The target is a GrpE protein homolog from Mesangiospermae.

Target sequence: MLQNFAKSLLDVADNLERASSVVKESFSKIDASKDSVGAVPLLKTLLEGVEMTEKLLLEVFRKFGVEKYDPTNEQFDPHRHHAVFQIPDASKPPGTVAVVLKPGYMLYNRIIRPAEVGEQQ

Starting binder sequence: QNIIIKSLKTYKEAIREAYEDLKDIMDDIKDDDDDDDDDDDDEILDDLKDLLKPTEKNRKFYSKAYKKLT

The two are predicted to dock like this:
């Protein structure tokens, strides 16, 4: 029950992160000094709302022993990470996690979802 | 401006899907909880209700923001 419950909530976490990411991207592209329609304060309120919801979800996760992890710059580990693609990046050693596309989740010490990553080639 | 409207549509879809997933999870727990005096199930439902309220608030504010920007 607890593991299946946590896995069902991962879809909620993913959707909230998608919402916050799209608002952050839009917010970063708007010049606030040229915002004649008042979009900046509205986007800021949307972002704050979804970030609060994400925080509450992470608190529920912690209560039930679920932890989110981000393996950026760690050594790639096929037991903990799922490589979706490889990146030719001279700035990092081969076999390093260069980017995290989706965070991983653990239930106590068990991997319930591996992180989806771009591995340094 | 089209970037903002496109972002708002994606935000709406993401929040709607999150709300629906939360509702489905809560409905599944309620169906299992009808004859069980387990305080853990009640606590889970309360935690999910606390997530559902701000998720619905996010949807409501989106409607106001979309109307103002369009």
């Amino acid at each position: 029950m607890l593991q299946n419950f946590a896995k069902s909530l991962l879809d909620v976490a993913d959707n909230l992160e998608r919402a916050s990411s799209v608002v952050k991207e839009s917010f970063s592209k708007i010049d606030a000094s040229k915002d004649s329609v008042g979009a900046v304060p509205l986007l800021k309120t949307l972002l704050e709302g979804v970030e609060m919801t994400e925080k509450l979800l992470l608190e529920v996760f912690r209560k039930f022993g679920v932890e989110k992890y981000d393996p950026t710059n760690e050594q790639f580990d096929p037991h903990r990470h799922h490589a979706v693609f490889q990146i030719p990046d001279a700035s990092k050693p081969p076999g390093t996690v260069a980017v995290v596309l989706k965070p991983g989740y653990m239930l106590y010490n068990r991997i319930i979802r591996p992180a989806e990553v771009g591995e340094q080639q | 401006q089209n970037i903002i409207i496109k972002s708002l549509k994606t935000y709406k879809e993401a929040i709607r899907e999150a709300y629906e997933d939360l509702k489905d999870i809560m409905d599944d727990i309620k169906d299992d909880d009808d004859d069980d005096d387990d305080d853990d199930d009640d606590e889970i439902l309360d935690d999910l209700k606390d997530l559902l309220k701000p998720t619905e608030k996010n949807r409501k504010f989106y409607s106001k923001a979309y109307k103002k920007l369009t």

All structures and binding effects described here are inferred by computation, not observed in experiments.

Problem: The starting binder is the first template. Its glutamine 1, grazing target Val37, is mutated to aspartate, and isoleucine 29, against target Phe5, to valine. What happens?

Solution: Predicted binding is reduced, so the template stays. Neither new residue keeps a steady contact; valine may be too short to reach Phe5.

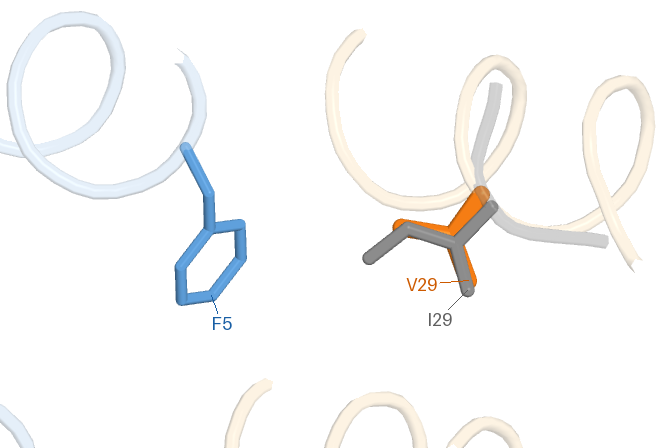
Isoleucine 29 to valine near target Phe5, with the old side chain gray, the new one orange and target residues blue. The close-ups each come from a single predicted structure, whose polar contacts are dashed; a bond that most other predictions lack is treated as absent in the text.

Problem: Binder Ser7 hydrogen-bonds to target Ser26, while Asn58 touches target Gly49 and hydrogen-bonds to Thr53. What follows from serine 7 to lysine and asparagine 58 to aspartate?

Solution: A large predicted loss, with no reliable placement of the binder. Charged replacements may suit these neutral hydrogen-bonding sites poorly.

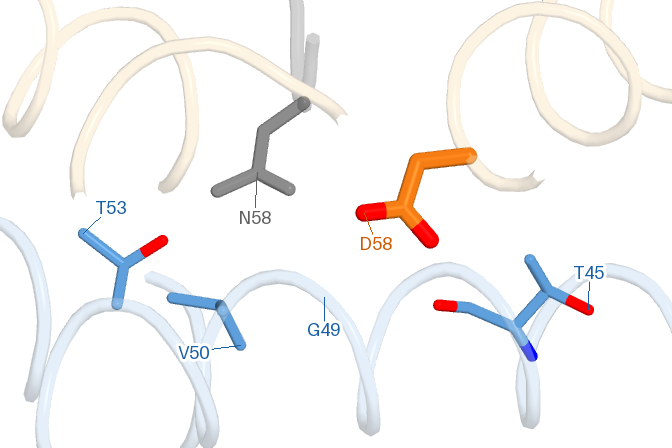
Asparagine 58 to aspartate, overlaid on the template's pose, with target Gly49 and Thr53.

Problem: Binder Thr10 touches target Val22, and Phe61 covers target Leu42, Thr45 and Leu46. How do threonine 10 to tyrosine and phenylalanine 61 to leucine fare?

Solution: Predicted binding is reduced. Tyr10 keeps Val22 and Leu61 keeps Thr45 and Leu46, but binder residues 61 and 69 both lose Leu42. These contacts do not establish which mutation is responsible.

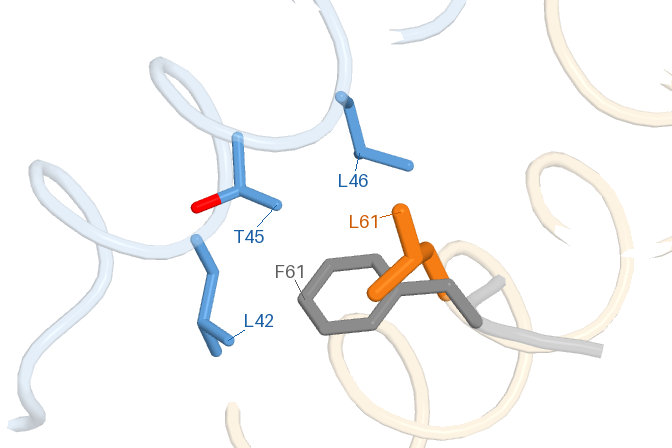
Phenylalanine 61 to leucine beside target Leu42, Thr45 and Leu46.

Problem: Binder Asp21 hydrogen-bonds to target Asn15 near the like-charged Asp11, and Leu48 meets target Phe5. What about aspartate 21 to asparagine with leucine 48 to phenylalanine?

Solution: Predicted binding is sharply reduced, and the binder's position becomes uncertain. Removing a repulsive charge could help, but a rigid ring at 48 may crowd the hydrophobic interface.

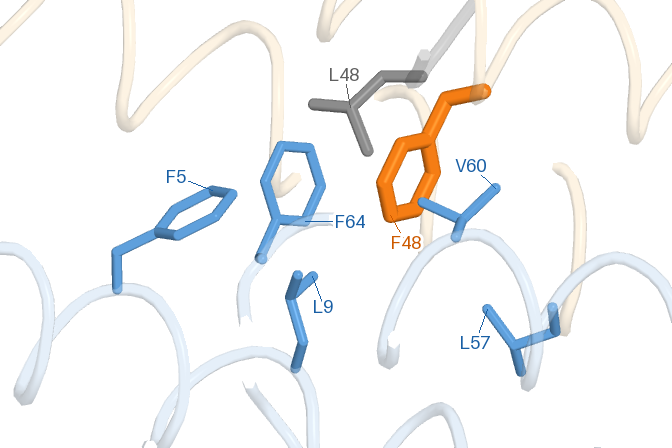
Leucine 48 to phenylalanine among target Phe5, Leu9, Leu57, Val60 and Phe64.

Problem: Binder Ile15 touches target Ala19, and Glu17 forms a salt bridge with target Arg18. What do isoleucine 15 to proline and glutamate 17 to glutamine do?

Solution: The predicted loss is large, and no dependable complex emerges. Proline probably disrupts the binder's first helix, while neutral glutamine cannot form the salt bridge.

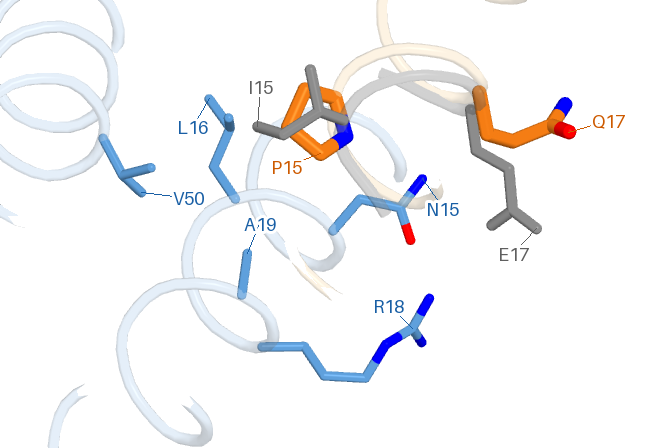
Isoleucine 15 to proline and glutamate 17 to glutamine near target Arg18 and Ala19.

Problem: Binder Ala14 lies against target Arg18 and Ala19, and Asn58 against Gly49 and Thr53. How does alanine 14 to phenylalanine with asparagine 58 to threonine compare?

Solution: It gives a predicted loss, with the docking unresolved. The ring may be too bulky for alanine's place, and threonine may be too short to reproduce asparagine's hydrogen bonding.

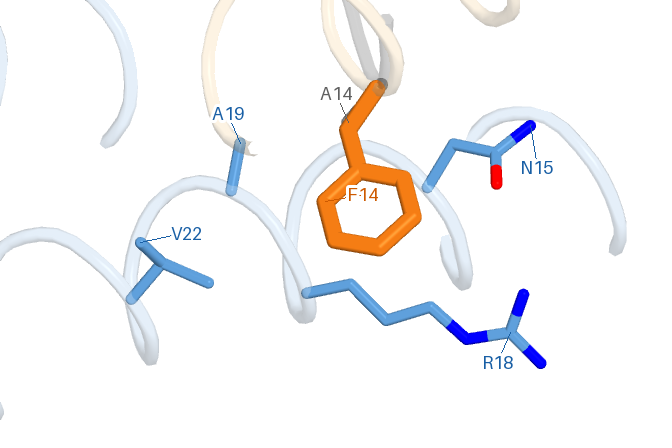
Alanine 14 to phenylalanine near target Arg18 and Ala19.

Problem: Binder Thr10 contacts target Val22, and Glu43 forms a salt bridge with target Lys63. What results from threonine 10 to tryptophan and glutamate 43 to tryptophan?

Solution: Predicted binding is reduced. Trp10 retains Val22 and Trp43 rests on target Lys63 and Phe64, but binder Ala14 loses target Arg18. The added packing apparently fails to compensate for this and the missing salt bridge.

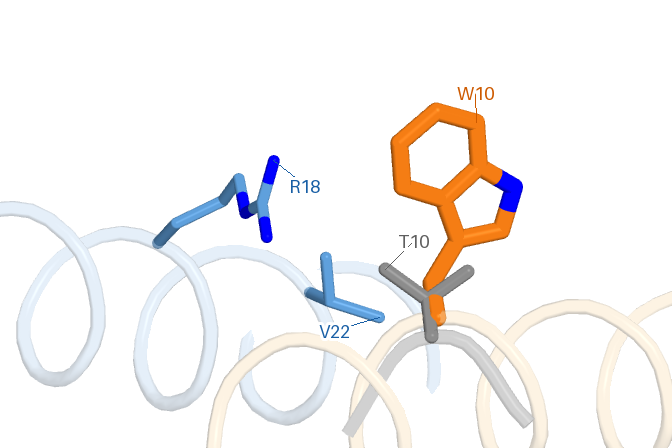
Threonine 10 to tryptophan beside target Arg18 and Val22.

Problem: Binder Ser7 hydrogen-bonds to target Ser26, and Leu69 touches target Ala39 and Leu42. What is expected from serine 7 to isoleucine and leucine 69 to tryptophan?

Solution: A steep predicted loss, without a trustworthy binding arrangement. Isoleucine lacks serine's hydroxyl, and tryptophan may be oversized at the helix end.

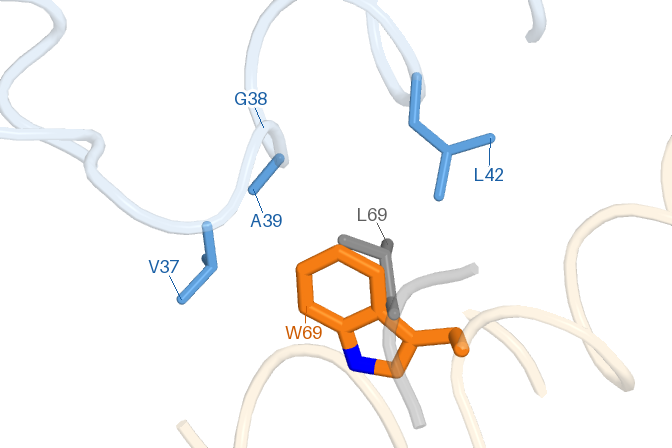
Leucine 69 to tryptophan near target Val37, Ala39 and Leu42.

Problem: Binder Leu51 meets target Leu56 and Leu57, and Ala65 meets target Leu42. What happens with leucine 51 to methionine and alanine 65 to methionine?

Solution: Predicted binding is reduced. Met51 adds target Val60, Met65 adds Leu46, and binder Asp47 gains packing against Lys63, while binder Ala14 loses Arg18. The mostly richer contacts do not explain the result.

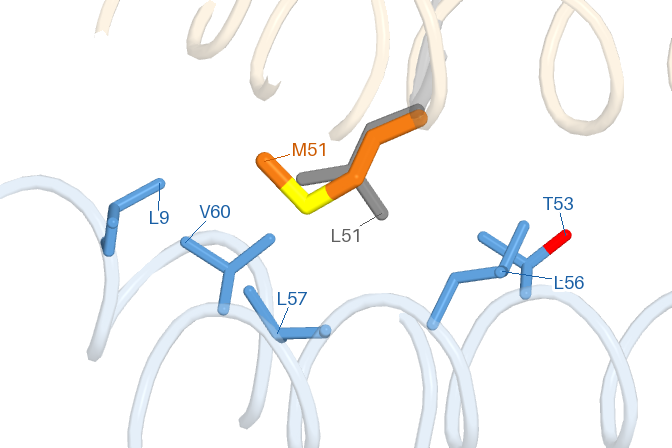
Leucine 51 to methionine beside target Leu56, Leu57 and Val60.

Problem: Binder Thr10 touches target Val22, and Ala18 faces target Leu16. How do threonine 10 to isoleucine and alanine 18 to lysine affect the complex?

Solution: They bring a large predicted loss, and the binder finds no convincing position. A long, charged lysine plausibly fits badly against Leu16, though Ile10 may contribute.

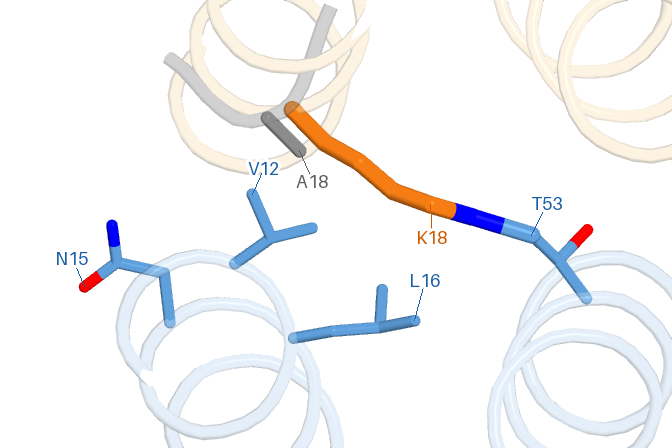
Alanine 18 to lysine near target Val12, Asn15 and Leu16.

Problem: Binder Leu8 brushes target Leu43 and Leu46, and Phe61 contacts target Leu42, Thr45 and Leu46. What follows from leucine 8 to phenylalanine and phenylalanine 61 to tyrosine?

Solution: Predicted binding is greatly reduced, leaving the interface undefined. Both side chains grow and may crowd the same leucine-rich patch.

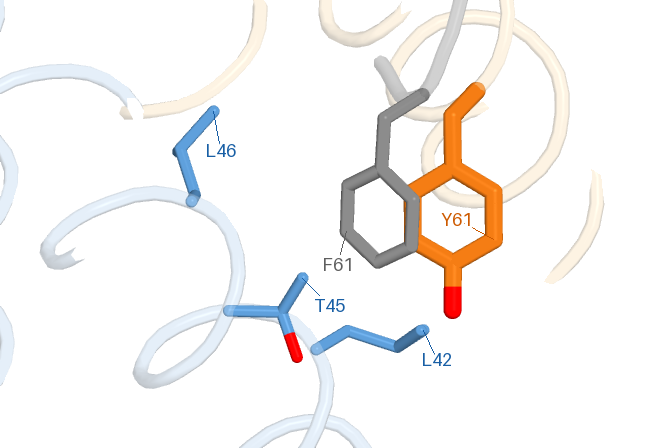
Phenylalanine 61 to tyrosine near target Leu42, Thr45 and Leu46.

Problem: Binder Leu22 rests on target Val12, and Leu48 on target Phe5. What do leucine 22 to methionine and leucine 48 to glutamine produce?

Solution: Another large predicted loss, with no reliable docking. Glutamine puts a polar amide in hydrophobic surroundings. Since the phenylalanine variant also lost ground, position 48 may need both leucine's size and its nonpolar character.

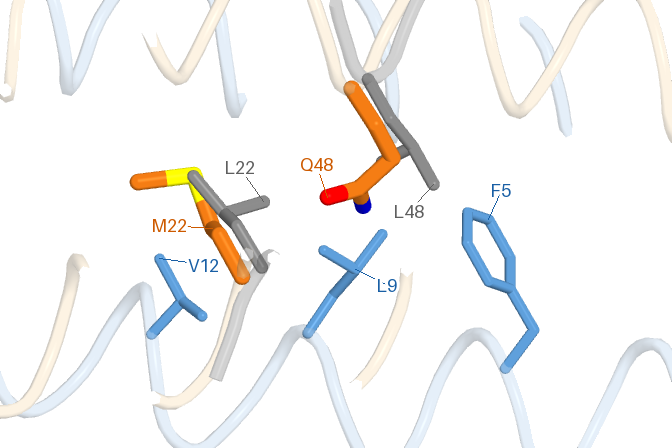
Leucine 48 to glutamine and leucine 22 to methionine near target Phe5, Leu9 and Val12.

Problem: Binder Ile44 contacts target Phe5 and Phe64, and Lys68 lies along target Leu42. How do isoleucine 44 to methionine and lysine 68 to arginine fare?

Solution: Predicted binding is improved, and this variant becomes the template. Met44 keeps both rings and reaches target Met1 and Leu2, while Arg68 retains Leu42. Binder Glu43 gains target Phe64, though binder Asp21 loses its hydrogen bond to Asn15. Flexible methionine may fill this hydrophobic corner better, but its effect is not isolated.

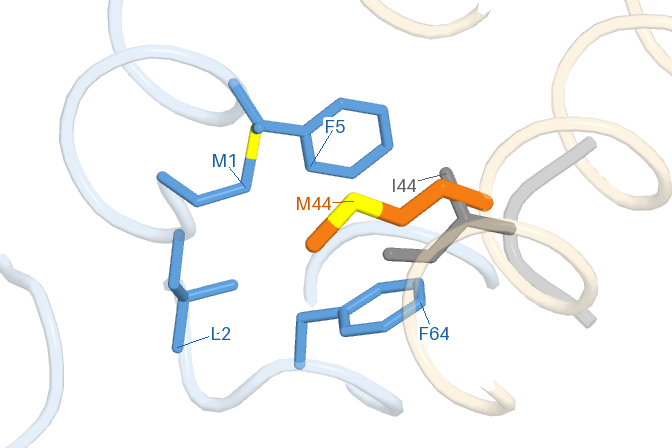
Isoleucine 44 to methionine among target Met1, Leu2, Phe5 and Phe64.

Problem: Binder Ile29 touches target Phe5, and Asp50 skims target Leu56. What comes of isoleucine 29 to glutamine and aspartate 50 to glutamate?

Solution: A predicted loss, so the template is retained. Gln29 still touches Phe5, but Glu50 has no steady partner. Binder Asp21 regains its hydrogen bond, while binder Tyr11 loses one to the backbone of target Leu46. Together with the valine variant, this suggests Phe5 prefers a nonpolar neighbor with sufficient reach.

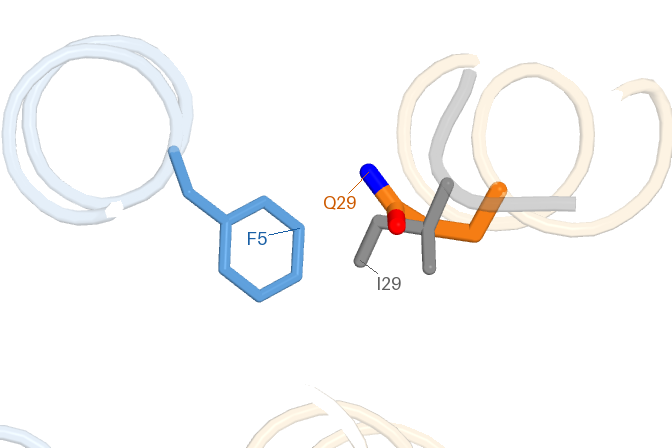
Isoleucine 29 to glutamine beside target Phe5.

Problem: Binder Met26 has no steady target contact, and Phe61 covers target Leu42, Thr45 and Leu46. What happens with methionine 26 to lysine and phenylalanine 61 to asparagine?

Solution: The variant shows a predicted gain and is the new template. Lys26 stays out of steady contact, and Asn61 touches only Thr45, so the contacts do not explain the gain. A ring at 61 appears dispensable, and lysine may suit an exposed helix surface.

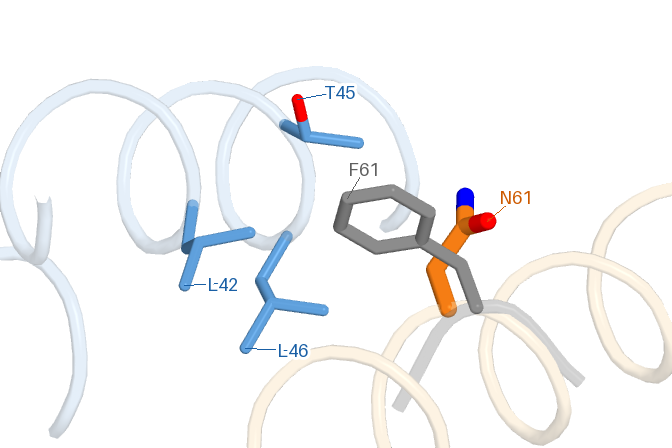
Phenylalanine 61 to asparagine near target Leu42, Thr45 and Leu46.

Problem: Binder Tyr62 grazes target Leu46, and Arg68 lies along target Leu42. How does tyrosine 62 to glutamate with arginine 68 to lysine compare?

Solution: Predicted binding is improved, and both mutations enter the template, restoring the original Lys68. Both positions keep their partners, while binder Ile3 gains target Lys29. Glutamate might stabilize the helix through nearby binder lysines, but the cause is unclear.

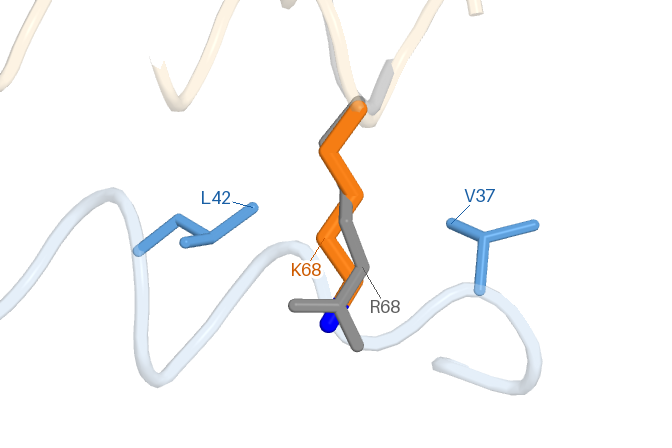
Arginine 68 to lysine near target Val37 and Leu42.

Problem: Binder Ala14 touches target Arg18 and Ala19, while Glu43 contacts target Phe64 and forms a salt bridge with Lys63. What results from alanine 14 to tyrosine and glutamate 43 to aspartate?

Solution: Predicted binding is strongly reduced, and the template stands. Tyr14 adds target Asn15 and a hydrogen bond to Arg18, but binder Glu17 loses its salt bridge to that arginine. The shorter Asp43 only brushes Lys63. Losing both salt bridges probably outweighs the new contacts.

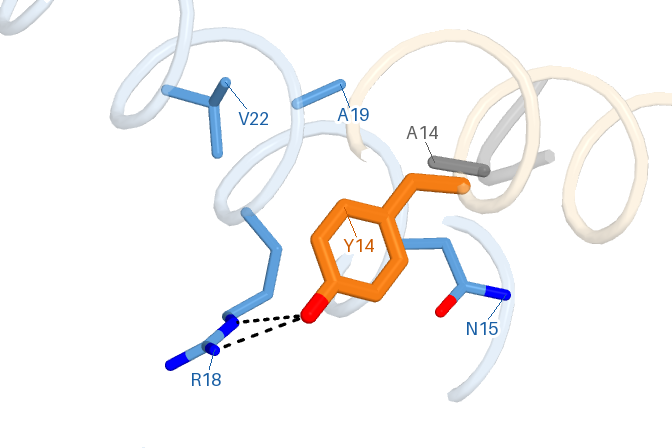
Alanine 14 to tyrosine beside target Asn15, Arg18, Ala19 and Val22.

The best design is this last template, with Lys26, Met44, Asn61 and Glu62. Its predicted binding is greatly improved over the start, and its interface is modelled confidently.

Final binder sequence: QNIIIKSLKTYKEAIREAYEDLKDIKDDIKDDDDDDDDDDDDEMLDDLKDLLKPTEKNRKNESKAYKKLT

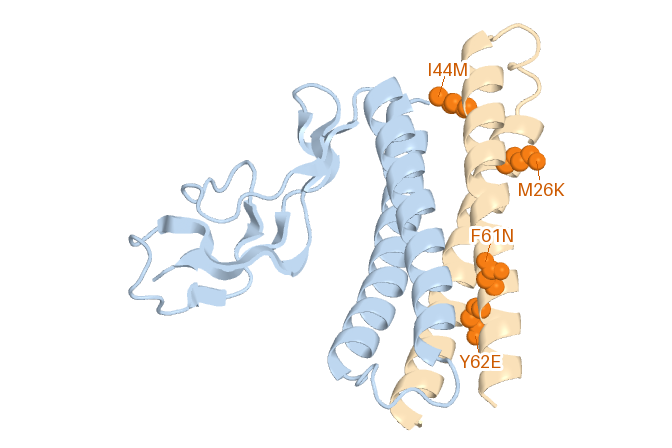
The final complex, with the target pale blue, the binder pale orange and side chains differing from the start as orange spheres.

The predictions favor two helices laying well-fitted nonpolar side chains along the target's hydrophobic face, although paired mutations leave individual preferences tentative. Binder Ile25, Ile29, Met44 and Leu48 surround target Phe5, Leu22 meets Val12, and Leu51 meets Leu56 and Leu57. Binder Tyr11 spans target Ala19, Val23, Leu46 and Val50, while Ala65, Lys68 and Leu69 cover Leu42.

Among polar contacts, they favor binder Ser7 at target Ser26, Asn58 at Gly49 and Thr53, Glu17 at Arg18, and Glu43 and Asp47 at Lys63. Binder positions 10, 14 and 18 appear to suit small residues, while 26, 61 and 62 accept polar ones. The changes to avoid are proline within the first helix, added bulk at those small positions, a ring or amide at 48, and extra packing that costs a salt bridge.